# Tuning a minibinder against an SRPBCC family protein

The target, an SRPBCC family protein from Alphaproteobacteria: MADFDTVHETLVFERDFTCTRAALFEAFADPVARARWGQPSDTAVIIFDAADFRVGGSDRSRCGTKKNPEFQVDATYLDIQPGTRIVYSERVAKGDMPLSAALYTIEFGARGEKALLQVTVQIAAFVGADMVVGVKQGFDAALENLSREFER

The starting design, a 63-residue minibinder: SKRGLSKMDNMEATIFEYIMLEFIREYLKRRGYSDEEIEEMIRNMDDDEMNELVDKFLEEVRQ

Modelled complex:
């Protein structure tokens, strides 16, 4: 095997939501909504230092423990089709150490009274497979939080 | 402590909390702790301890 340590994976998340397609899209477009559903209530935080939801715009956030959110996240929007698709690149670092780079493709559909979501993450994890495991588990948990937001 | 158990039972976490916990769990697993011991240790950690173990894990895998 080669001595390169980077792990490459494609993750796909599919989920139904009891909401409209437009409401689901807005939950991803609005940084206030993203911070709310992407964060556990008491122990972790997402703080957006910048947010610019447009093609070519960028988000910058700090994530992690509430007192010391030491992960730096930079995202750049590559494609936005209102109500149907969002594509962004994402770079994650802790201090000066880069951890991953990824492409997120978020697609929104509808079936009857439900919104359908598919998120495809194509990730290069510079620190190995444990990063990918964490991303998968964390994104599943975040989507569960989002489901609860629409259940009232 | 509420950090590990209560939050996991309520299924409320950020992506990065799960990434951080996965790094900590793997670090401790490599040192021979059981899953039960690891979860108890995590329940008793504060933010500084968690970040320290994350740093140790990242330094270890970088080498």
């Amino acid at each position: 095997m080669a001595d390169f340590d980077t792990v490459h994976e494609t993750l796909v998340f599919e989920r139904d939501f009891t909401c409209t397609r437009a409401a689901l899209f807005e939950a991803f477009a609005d940084p206030v909504a993203r911070a709310r559903w992407g964060q556990p209530s008491d122990t972790a935080v997402i703080i957006f230092d910048a947010a610019d939801f447009r093609v070519g715009g960028s988000d910058r956030s700090r994530c992690g423990t509430k007192k010391n959110p030491e992960f730096q996240v930079d995202a750049t929007y590559l494609d936005i089709q209102p109500g149907t698709r969002i594509v962004y690149s994402e770079r994650v670092a802790k201090g000066d150490m880069p951890l991953s780079a990824a492409l997120y493709t978020i697609e929104f559909g509808a079936r009857g009274e439900k919104a359908l979501l598919q998120v495809t993450v194509q990730i290069a994890a510079f620190v190995g497979a444990d990063m990918v495991v964490g991303v998968k588990q964390g994104f599943d948990a975040a989507l569960e939080n989002l489901s609860r937001e629409f259940e009232r | 402590s509420k950090r590990g158990l209560s939050k996991m039972d309520n299924m409320e976490a950020t992506i990065f909390e799960y990434i951080m916990l996965e790094f900590i769990r793997e670090y401790l697993k490599r040192r021979g702790y059981s899953d039960e011991e690891i979860e108890e240790m995590i329940r008793n950690m504060d933010d500084d301890e968690m970040n320290e173990l994350v740093d140790k894990f990242l330094e270890e895998v970088r080498q």

The binder's first helix lies between a hydrophobic target patch (Cys63, Phe71, Val73, Val92) and a target helix bearing Asp130, Gly138 and Phe139. Its third helix meets the target's Thr65 loop and the surface around Lys94 and Leu99.

All structures and binding effects here are computed, with no experimental test. Each trial alters the working design, meaning the best so far.

## Trial 1: L58M

Does L58M damage the interface?

Result: Yes, predicted binding suffers, so Leu58 stays.

In the binder's third helix, Leu58 nestles against target Lys94, Met97, Leu99 and Val127. Methionine lets go of Val127, although binder Phe23 and Val61 pick it up. Branched leucine may fit this patch better than a flexible, unbranched chain.

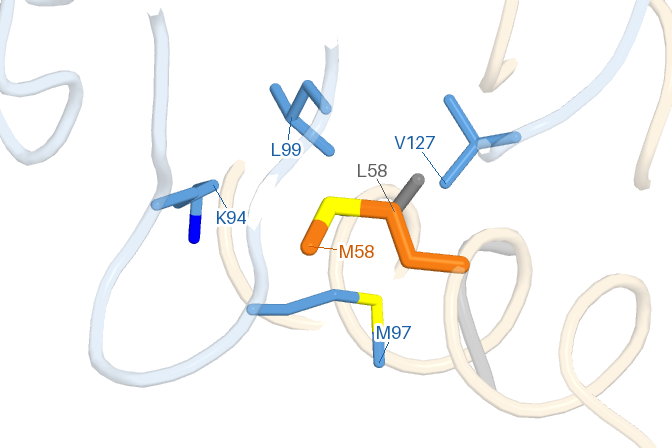
L58M beside target Lys94, Met97, Leu99 and Val127, with the old side chain gray, the new one orange and target residues blue. Here and below, any dashes link polar atoms that lie close in one sampled model; some don't hold up in repeat predictions, and the text doesn't count them.

## Trial 2: L5M and N10S

Is it true that L5M with N10S leaves binding unaffected?

Result: No, binding is predicted to rise. Both mutations join the working design.

Binder loop position 5 has no lasting contact either way. In the first helix, Asn10 hydrogen-bonds through its backbone to target Arg148, whereas Ser10 rests against target Ala35. Binder Asp9 also reaches target Gln39. Serine looks the likelier contributor, but neither mutation is tested alone.

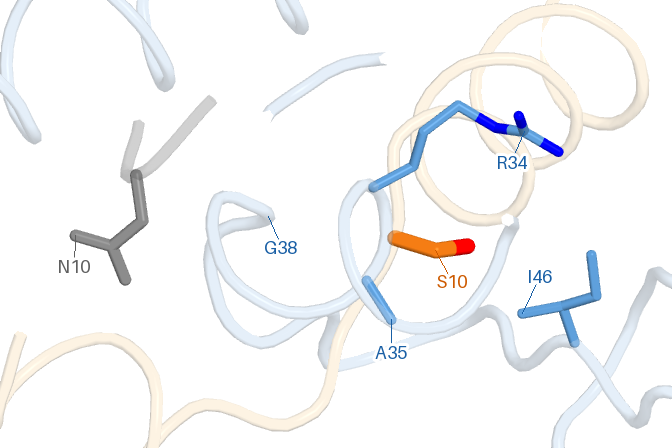
N10S near target Arg34, Ala35, Gly38 and Ile46, with the old binder overlaid on the new pose.

## Trial 3: K7I

Does the K7I variant retain, exceed or fall short of the working design's binding?

Result: It is predicted to retain it, and is not adopted.

Binder Lys7 only grazes target Arg36, Gly38 and Gln39. Isoleucine finds hydrophobic company in target Ala27, Leu146 and Phe150 as the binder moves. Binder Glu12 loses its salt bridge to target Arg34, so gains and losses may cancel.

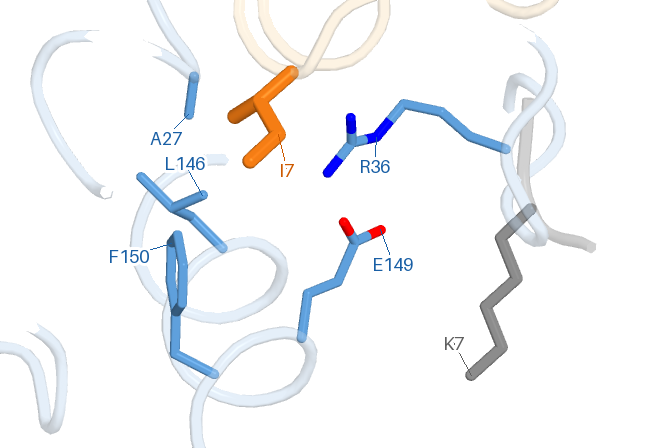
K7I near target Ala27, Arg36, Leu146 and Phe150, with the old binder overlaid on the new pose.

## Trial 4: R3N and S10A

Do R3N and S10A harm the interface?

Result: Yes, modeled binding weakens, and both are dropped.

Binder Arg3 brushes target Glu149 and Arg152, while asparagine finds no regular partner. Binder position 10 trades its contact with target Ala35 for a faint one with Pro40. The salt bridge from binder Glu12 to target Arg34 also disappears, so several losses may add up.

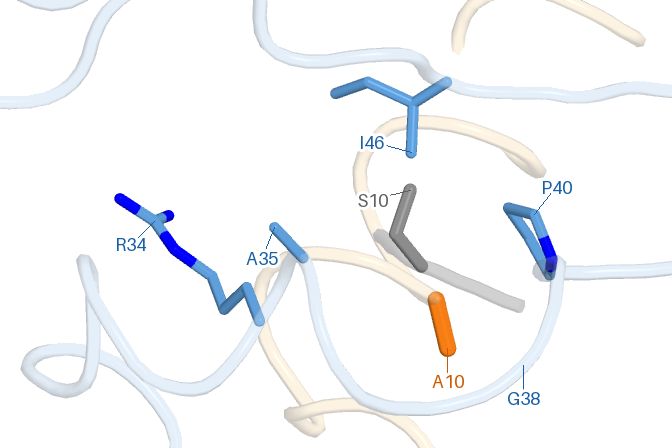
S10A amid target Arg34, Ala35, Gly38, Pro40 and Ile46.

## Trial 5: F16W and N51H

Would F16W with N51H leave binding unchanged?

Result: No, predicted binding drops. Neither is kept.

Tryptophan keeps binder Phe16's hydrophobic partners and adds target Gly64, but the binder repositions, perhaps to fit the larger ring. In the third helix, histidine preserves Asn51's hydrogen bond to the target's Asn68 backbone and loses the one to Thr65. Either change could be responsible.

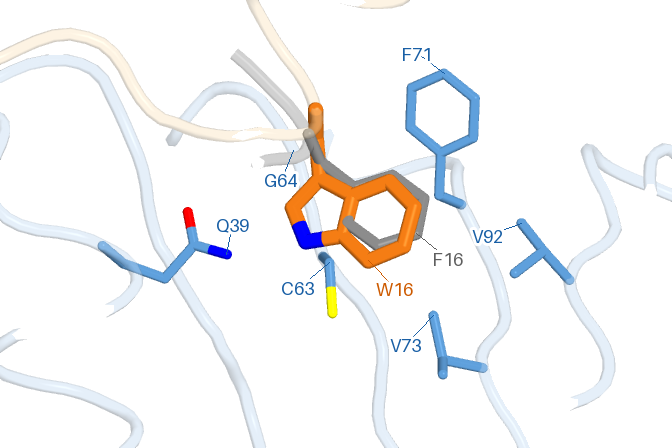
F16W against target Cys63, Gly64, Phe71, Val73 and Val92.

## Trial 6: M11R and L58F

Does the M11R/L58F variant match, exceed or fall short of the working design?

Result: It falls far short in predicted binding and is discarded.

Binder Met11 sits among target Arg34, Trp37, Phe139 and Ala142. In the altered pose, arginine leaves this largely hydrophobic pocket and lies by the like-charged target Arg148, making a backbone hydrogen bond. Binder Phe58 keeps leucine's partners, which points suspicion toward the new charge.

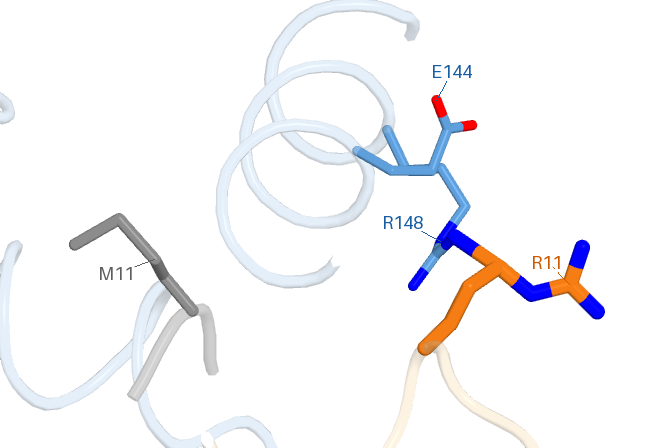
M11R near target Glu144 and Arg148, with the old binder overlaid on the new pose.

## Trial 7: Y18H and F23L

Do Y18H and F23L damage the interface?

Result: Yes, binding is expected to suffer. The working design stands.

Both mutations shrink first-helix side chains. Histidine keeps Tyr18's contacts with target Gln137, Gly138 and Ala141. Leucine still touches target Asp130 but, unlike Phe23, misses target Met131. Aromatic rings pair well with methionine, so that loss may matter.

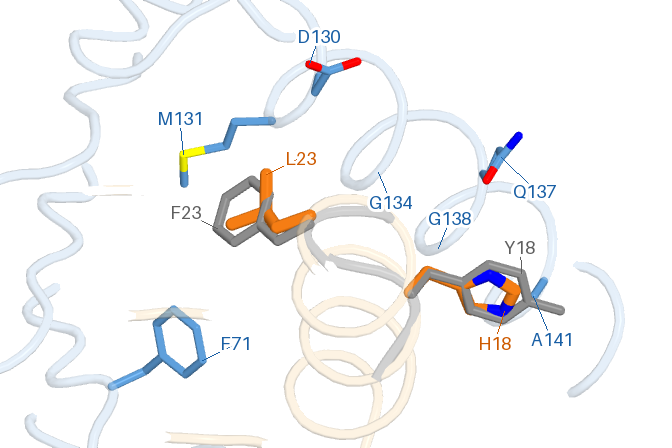
Y18H and F23L alongside target Asp130, Met131, Gln137, Gly138 and Ala141.

## Trial 8: R3L and M20Q

Is it true that R3L with M20Q makes no difference to binding?

Result: No, computed binding drops sharply. Both are set aside.

Binder Met20 lies against target Gly64, Thr65 and Phe71. Glutamine, similar in size but polar, holds none of them, and the binder shifts. Binder position 3 makes only glancing contacts before and after, so lost hydrophobic packing is the likelier cause.

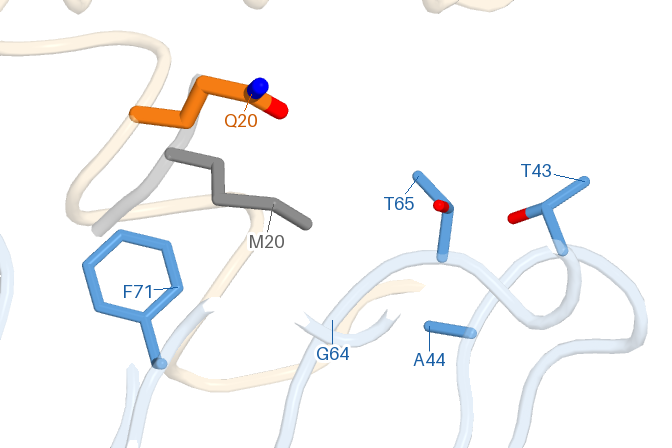
M20Q near target Gly64, Thr65 and Phe71.

## Trial 9: D47S and E59D

Does the D47S/E59D variant retain, exceed or fall short of the working design's binding?

Result: It is predicted to fall short and is not kept.

Binder Asp47 hydrogen-bonds to the backbone of target Lys66 and Lys67. Serine stays beside target Thr65 but loses those bonds as the pose changes, suggesting that the carboxylate helps hold this loop. Binder position 59 has no persistent contact in either form.

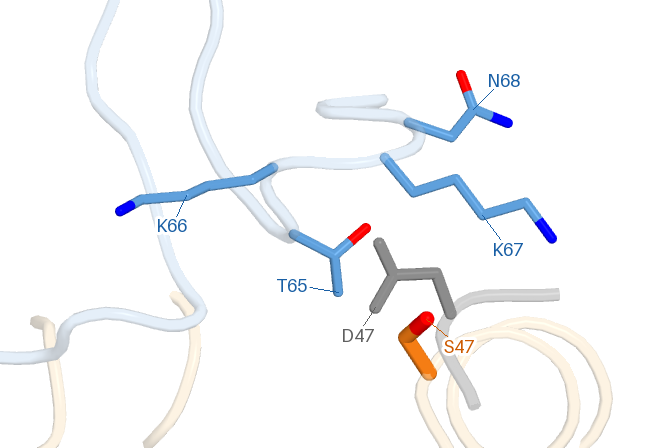
D47S beside target Thr65, Lys66, Lys67 and Asn68.

## Trial 10: K7A and E26Y

Do K7A and E26Y harm the interface?

Result: No, they are predicted to benefit binding. Both enter the working design.

Where binder Lys7 skimmed the surface, alanine tucks against target Ala27, Phe28, Trp37 and Leu146, with a backbone-to-backbone hydrogen bond to Ala27. The binder resettles, bringing its Arg3 to target Phe48 and its Met8 to target Phe28 and Tyr88. Farther along the helix, Tyr26 still touches target Asp130 without glutamate's repelling charge. Either mutation, or both, may help.

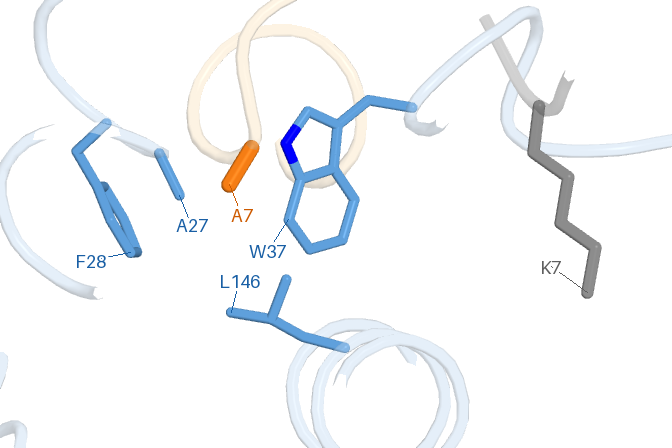
K7A among target Ala27, Phe28, Trp37 and Leu146, with the old binder overlaid on the new pose.

## Trial 11: I15M and I19L

Would I15M with I19L leave binding unaffected?

Result: No, predicted binding falls steeply. Both isoleucines stay.

Binder position 15 keeps target Val135, Gly138 and Phe139, while position 19 keeps target Met131 and Gly134 but loses Val135. Binder Met11, Ala13 and Glu22 also shed contacts. Isoleucine's shape may suit this glycine-rich helix face, though such modest changes do not fully explain so large a drop.

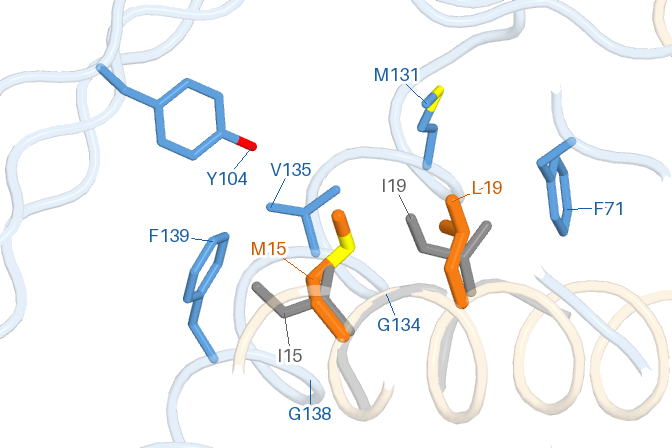
I15M and I19L facing target Met131, Gly134, Val135, Gly138 and Phe139.

## Trial 12: F57L and L58Q

Does the F57L/L58Q variant equal, surpass or trail the working design?

Result: It trails far behind in predicted binding and is dropped.

Binder Phe57 normally meets target Asp130, and binder Leu58 covers the patch around target Leu99. Removing a ring and adding a polar group could undermine that packing. However, the variant cannot be placed reliably on the target, so its contacts are unknown.

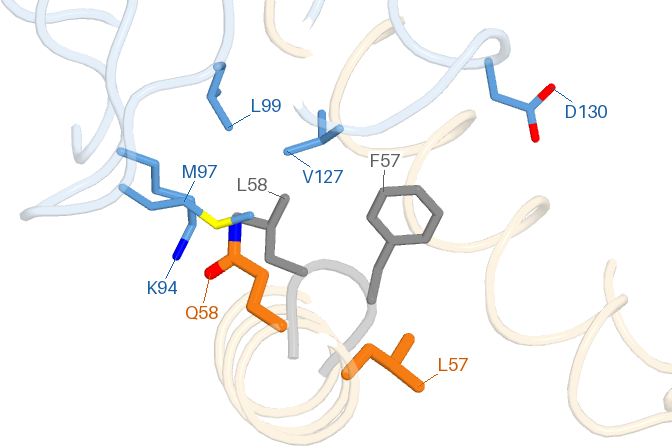
F57L and L58Q with target Lys94, Met97, Leu99, Val127 and Asp130.

## Trial 13: Y26R

Does Y26R damage the interface?

Result: No, modeled binding improves. Arg26 is carried forward.

Binder Tyr26 simply leans on target Asp130, while arginine keeps that contact and adds a salt bridge. This position has now gone from negative to neutral to positive. Here the mutation is isolated, making charge complementarity a persuasive explanation.

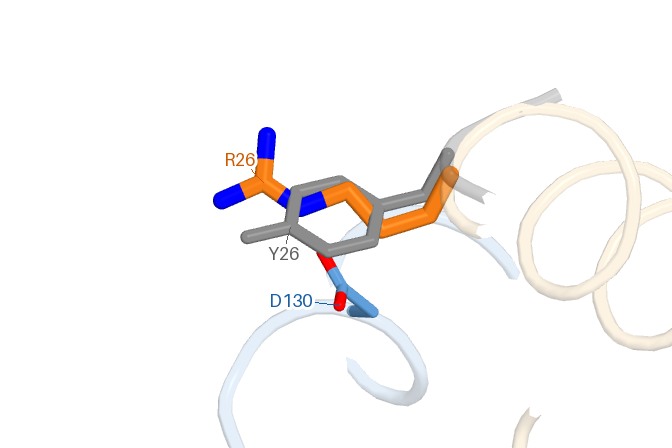
Y26R beside target Asp130.

## Trial 14: F16D

Is it true that F16D leaves binding unchanged?

Result: No, a large drop is predicted. Phe16 stays.

Binder Phe16 fills the patch formed by target Cys63, Phe71, Val73 and Val92. Aspartate loses both valines and puts a charge in greasy surroundings, probably at a high cost in shedding water. The binder also moves, pulling its Ala7 off target Ala27 and Phe28.

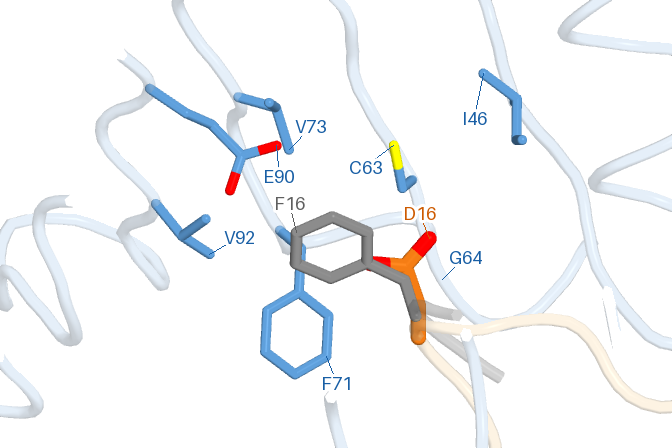
F16D among target Cys63, Phe71, Val73 and Val92.

## Trial 15: M11F

Does the M11F variant retain, exceed or fall short of the working design's binding?

Result: It is expected to retain it. Met11 remains.

Phenylalanine keeps methionine's contacts with target Phe28 and Phe139, exchanging Ala142 and Leu143 for Arg34 and Trp37. In the new pose, binder Glu12 regains its salt bridge to target Arg34, but binder Ala7 loses its backbone hydrogen bond. The trade appears even.

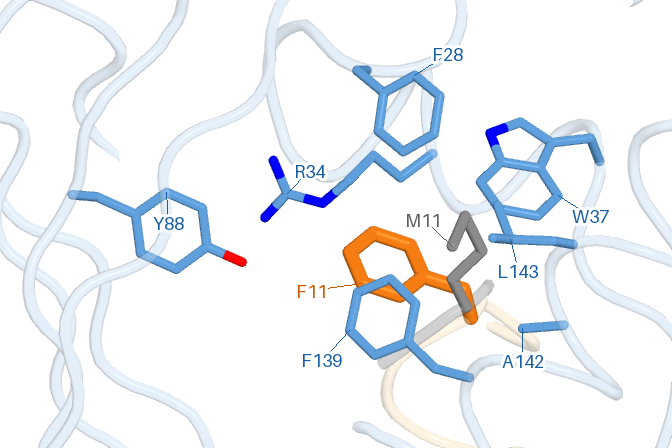
M11F surrounded by target Phe28, Arg34, Trp37, Phe139, Ala142 and Leu143.

## Trial 16: S1T and Y18H

Do S1T and Y18H harm the interface?

Result: No, predicted binding holds, though neither is adopted.

The binder's first residue has no stable partner either way. Its His18 keeps target Gln137 and Gly138 while losing Ala141. This tolerance hints that F23L was the costly change in trial 7, although the working design has since changed.

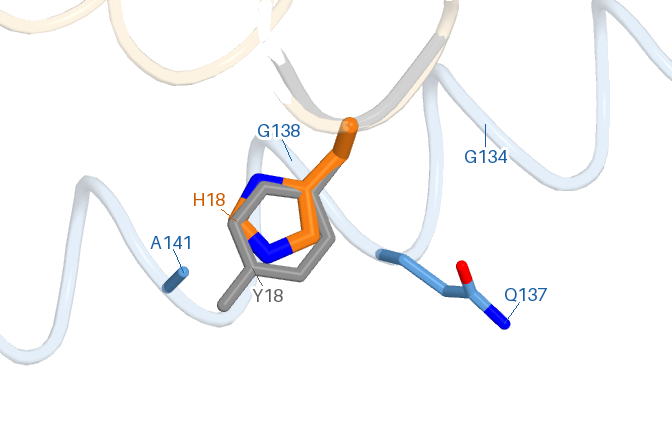
Y18H alongside target Gly134, Gln137, Gly138 and Ala141.

## Trial 17: D9E

Would D9E leave binding unaffected?

Result: Yes, computed binding is essentially unaffected. Asp9 remains.

Both acids at this first-helix position rest against target Phe48, and binder Ala7 gains a contact with target Leu146. With the same charge and the same partner, the extra length seems to matter little.

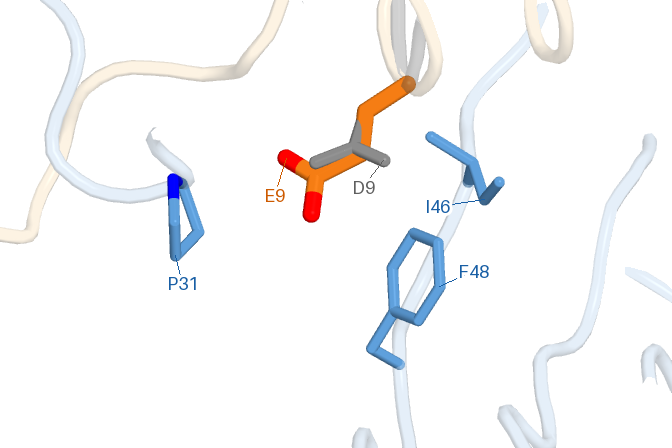
D9E near target Pro31, Ile46 and Phe48.

## Trial 18: R3L and E17D

Does the R3L/E17D variant match, exceed or fall short of the working design?

Result: It falls short in predicted binding. Neither mutation is kept.

Binder Arg3 now lies along target Pro31, Phe48 and Ala51, and leucine gives up all of these. Shortening binder Glu17 moves its hydrogen bond from target Ser41 to Thr43, which binder Met50 no longer touches. The two effects cannot be separated.

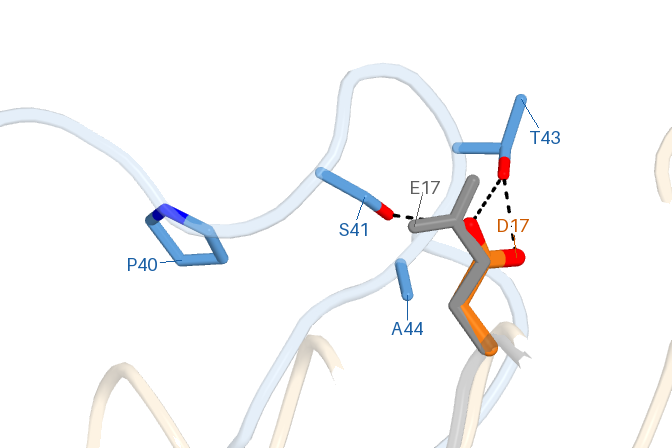
E17D beside target Pro40, Ser41, Thr43 and Ala44.

## The final design: L5M, K7A, N10S and E26R

The best design comes from trial 13 and is predicted to bind far better than the start.

Its sequence: SKRGMSAMDSMEATIFEYIMLEFIRRYLKRRGYSDEEIEEMIRNMDDDEMNELVDKFLEEVRQ

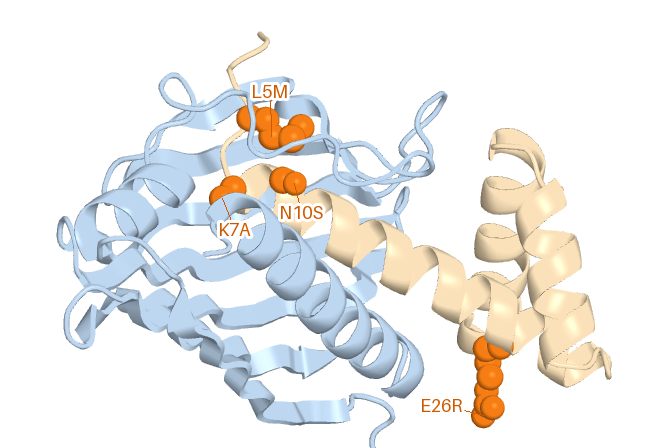
The final complex, with the target pale blue, the binder pale orange and side chains that differ from the start as orange spheres.

## What this target wants

The predictions favor a hydrophobic face on the binder's first helix. Phe16 fills the patch around target Phe71, with binder Met20 alongside, while binder Ile15, Ile19 and Phe23 follow the target helix. Binder position 11 accepts methionine or phenylalanine. On the third helix, the models favor Leu58 for packing, and Asp47 and Asn51 for hydrogen bonds to the target's Thr65 loop.

The clearest predicted gain is arginine at binder position 26, opposite target Asp130. Small residues at binder positions 7 and 10 also appear favorable, as does keeping Arg3, although this evidence comes from paired mutations. The same caution applies to positions 15, 19, 20, 23, 47 and 51.

The predictions argue against charged or polar replacements at binder positions 11, 16, 20 and 58, most directly at 16. They also discourage assuming that a conservative swap is safe: L58M and the I15M/I19L pair preserve hydrophobicity, yet both lose predicted binding.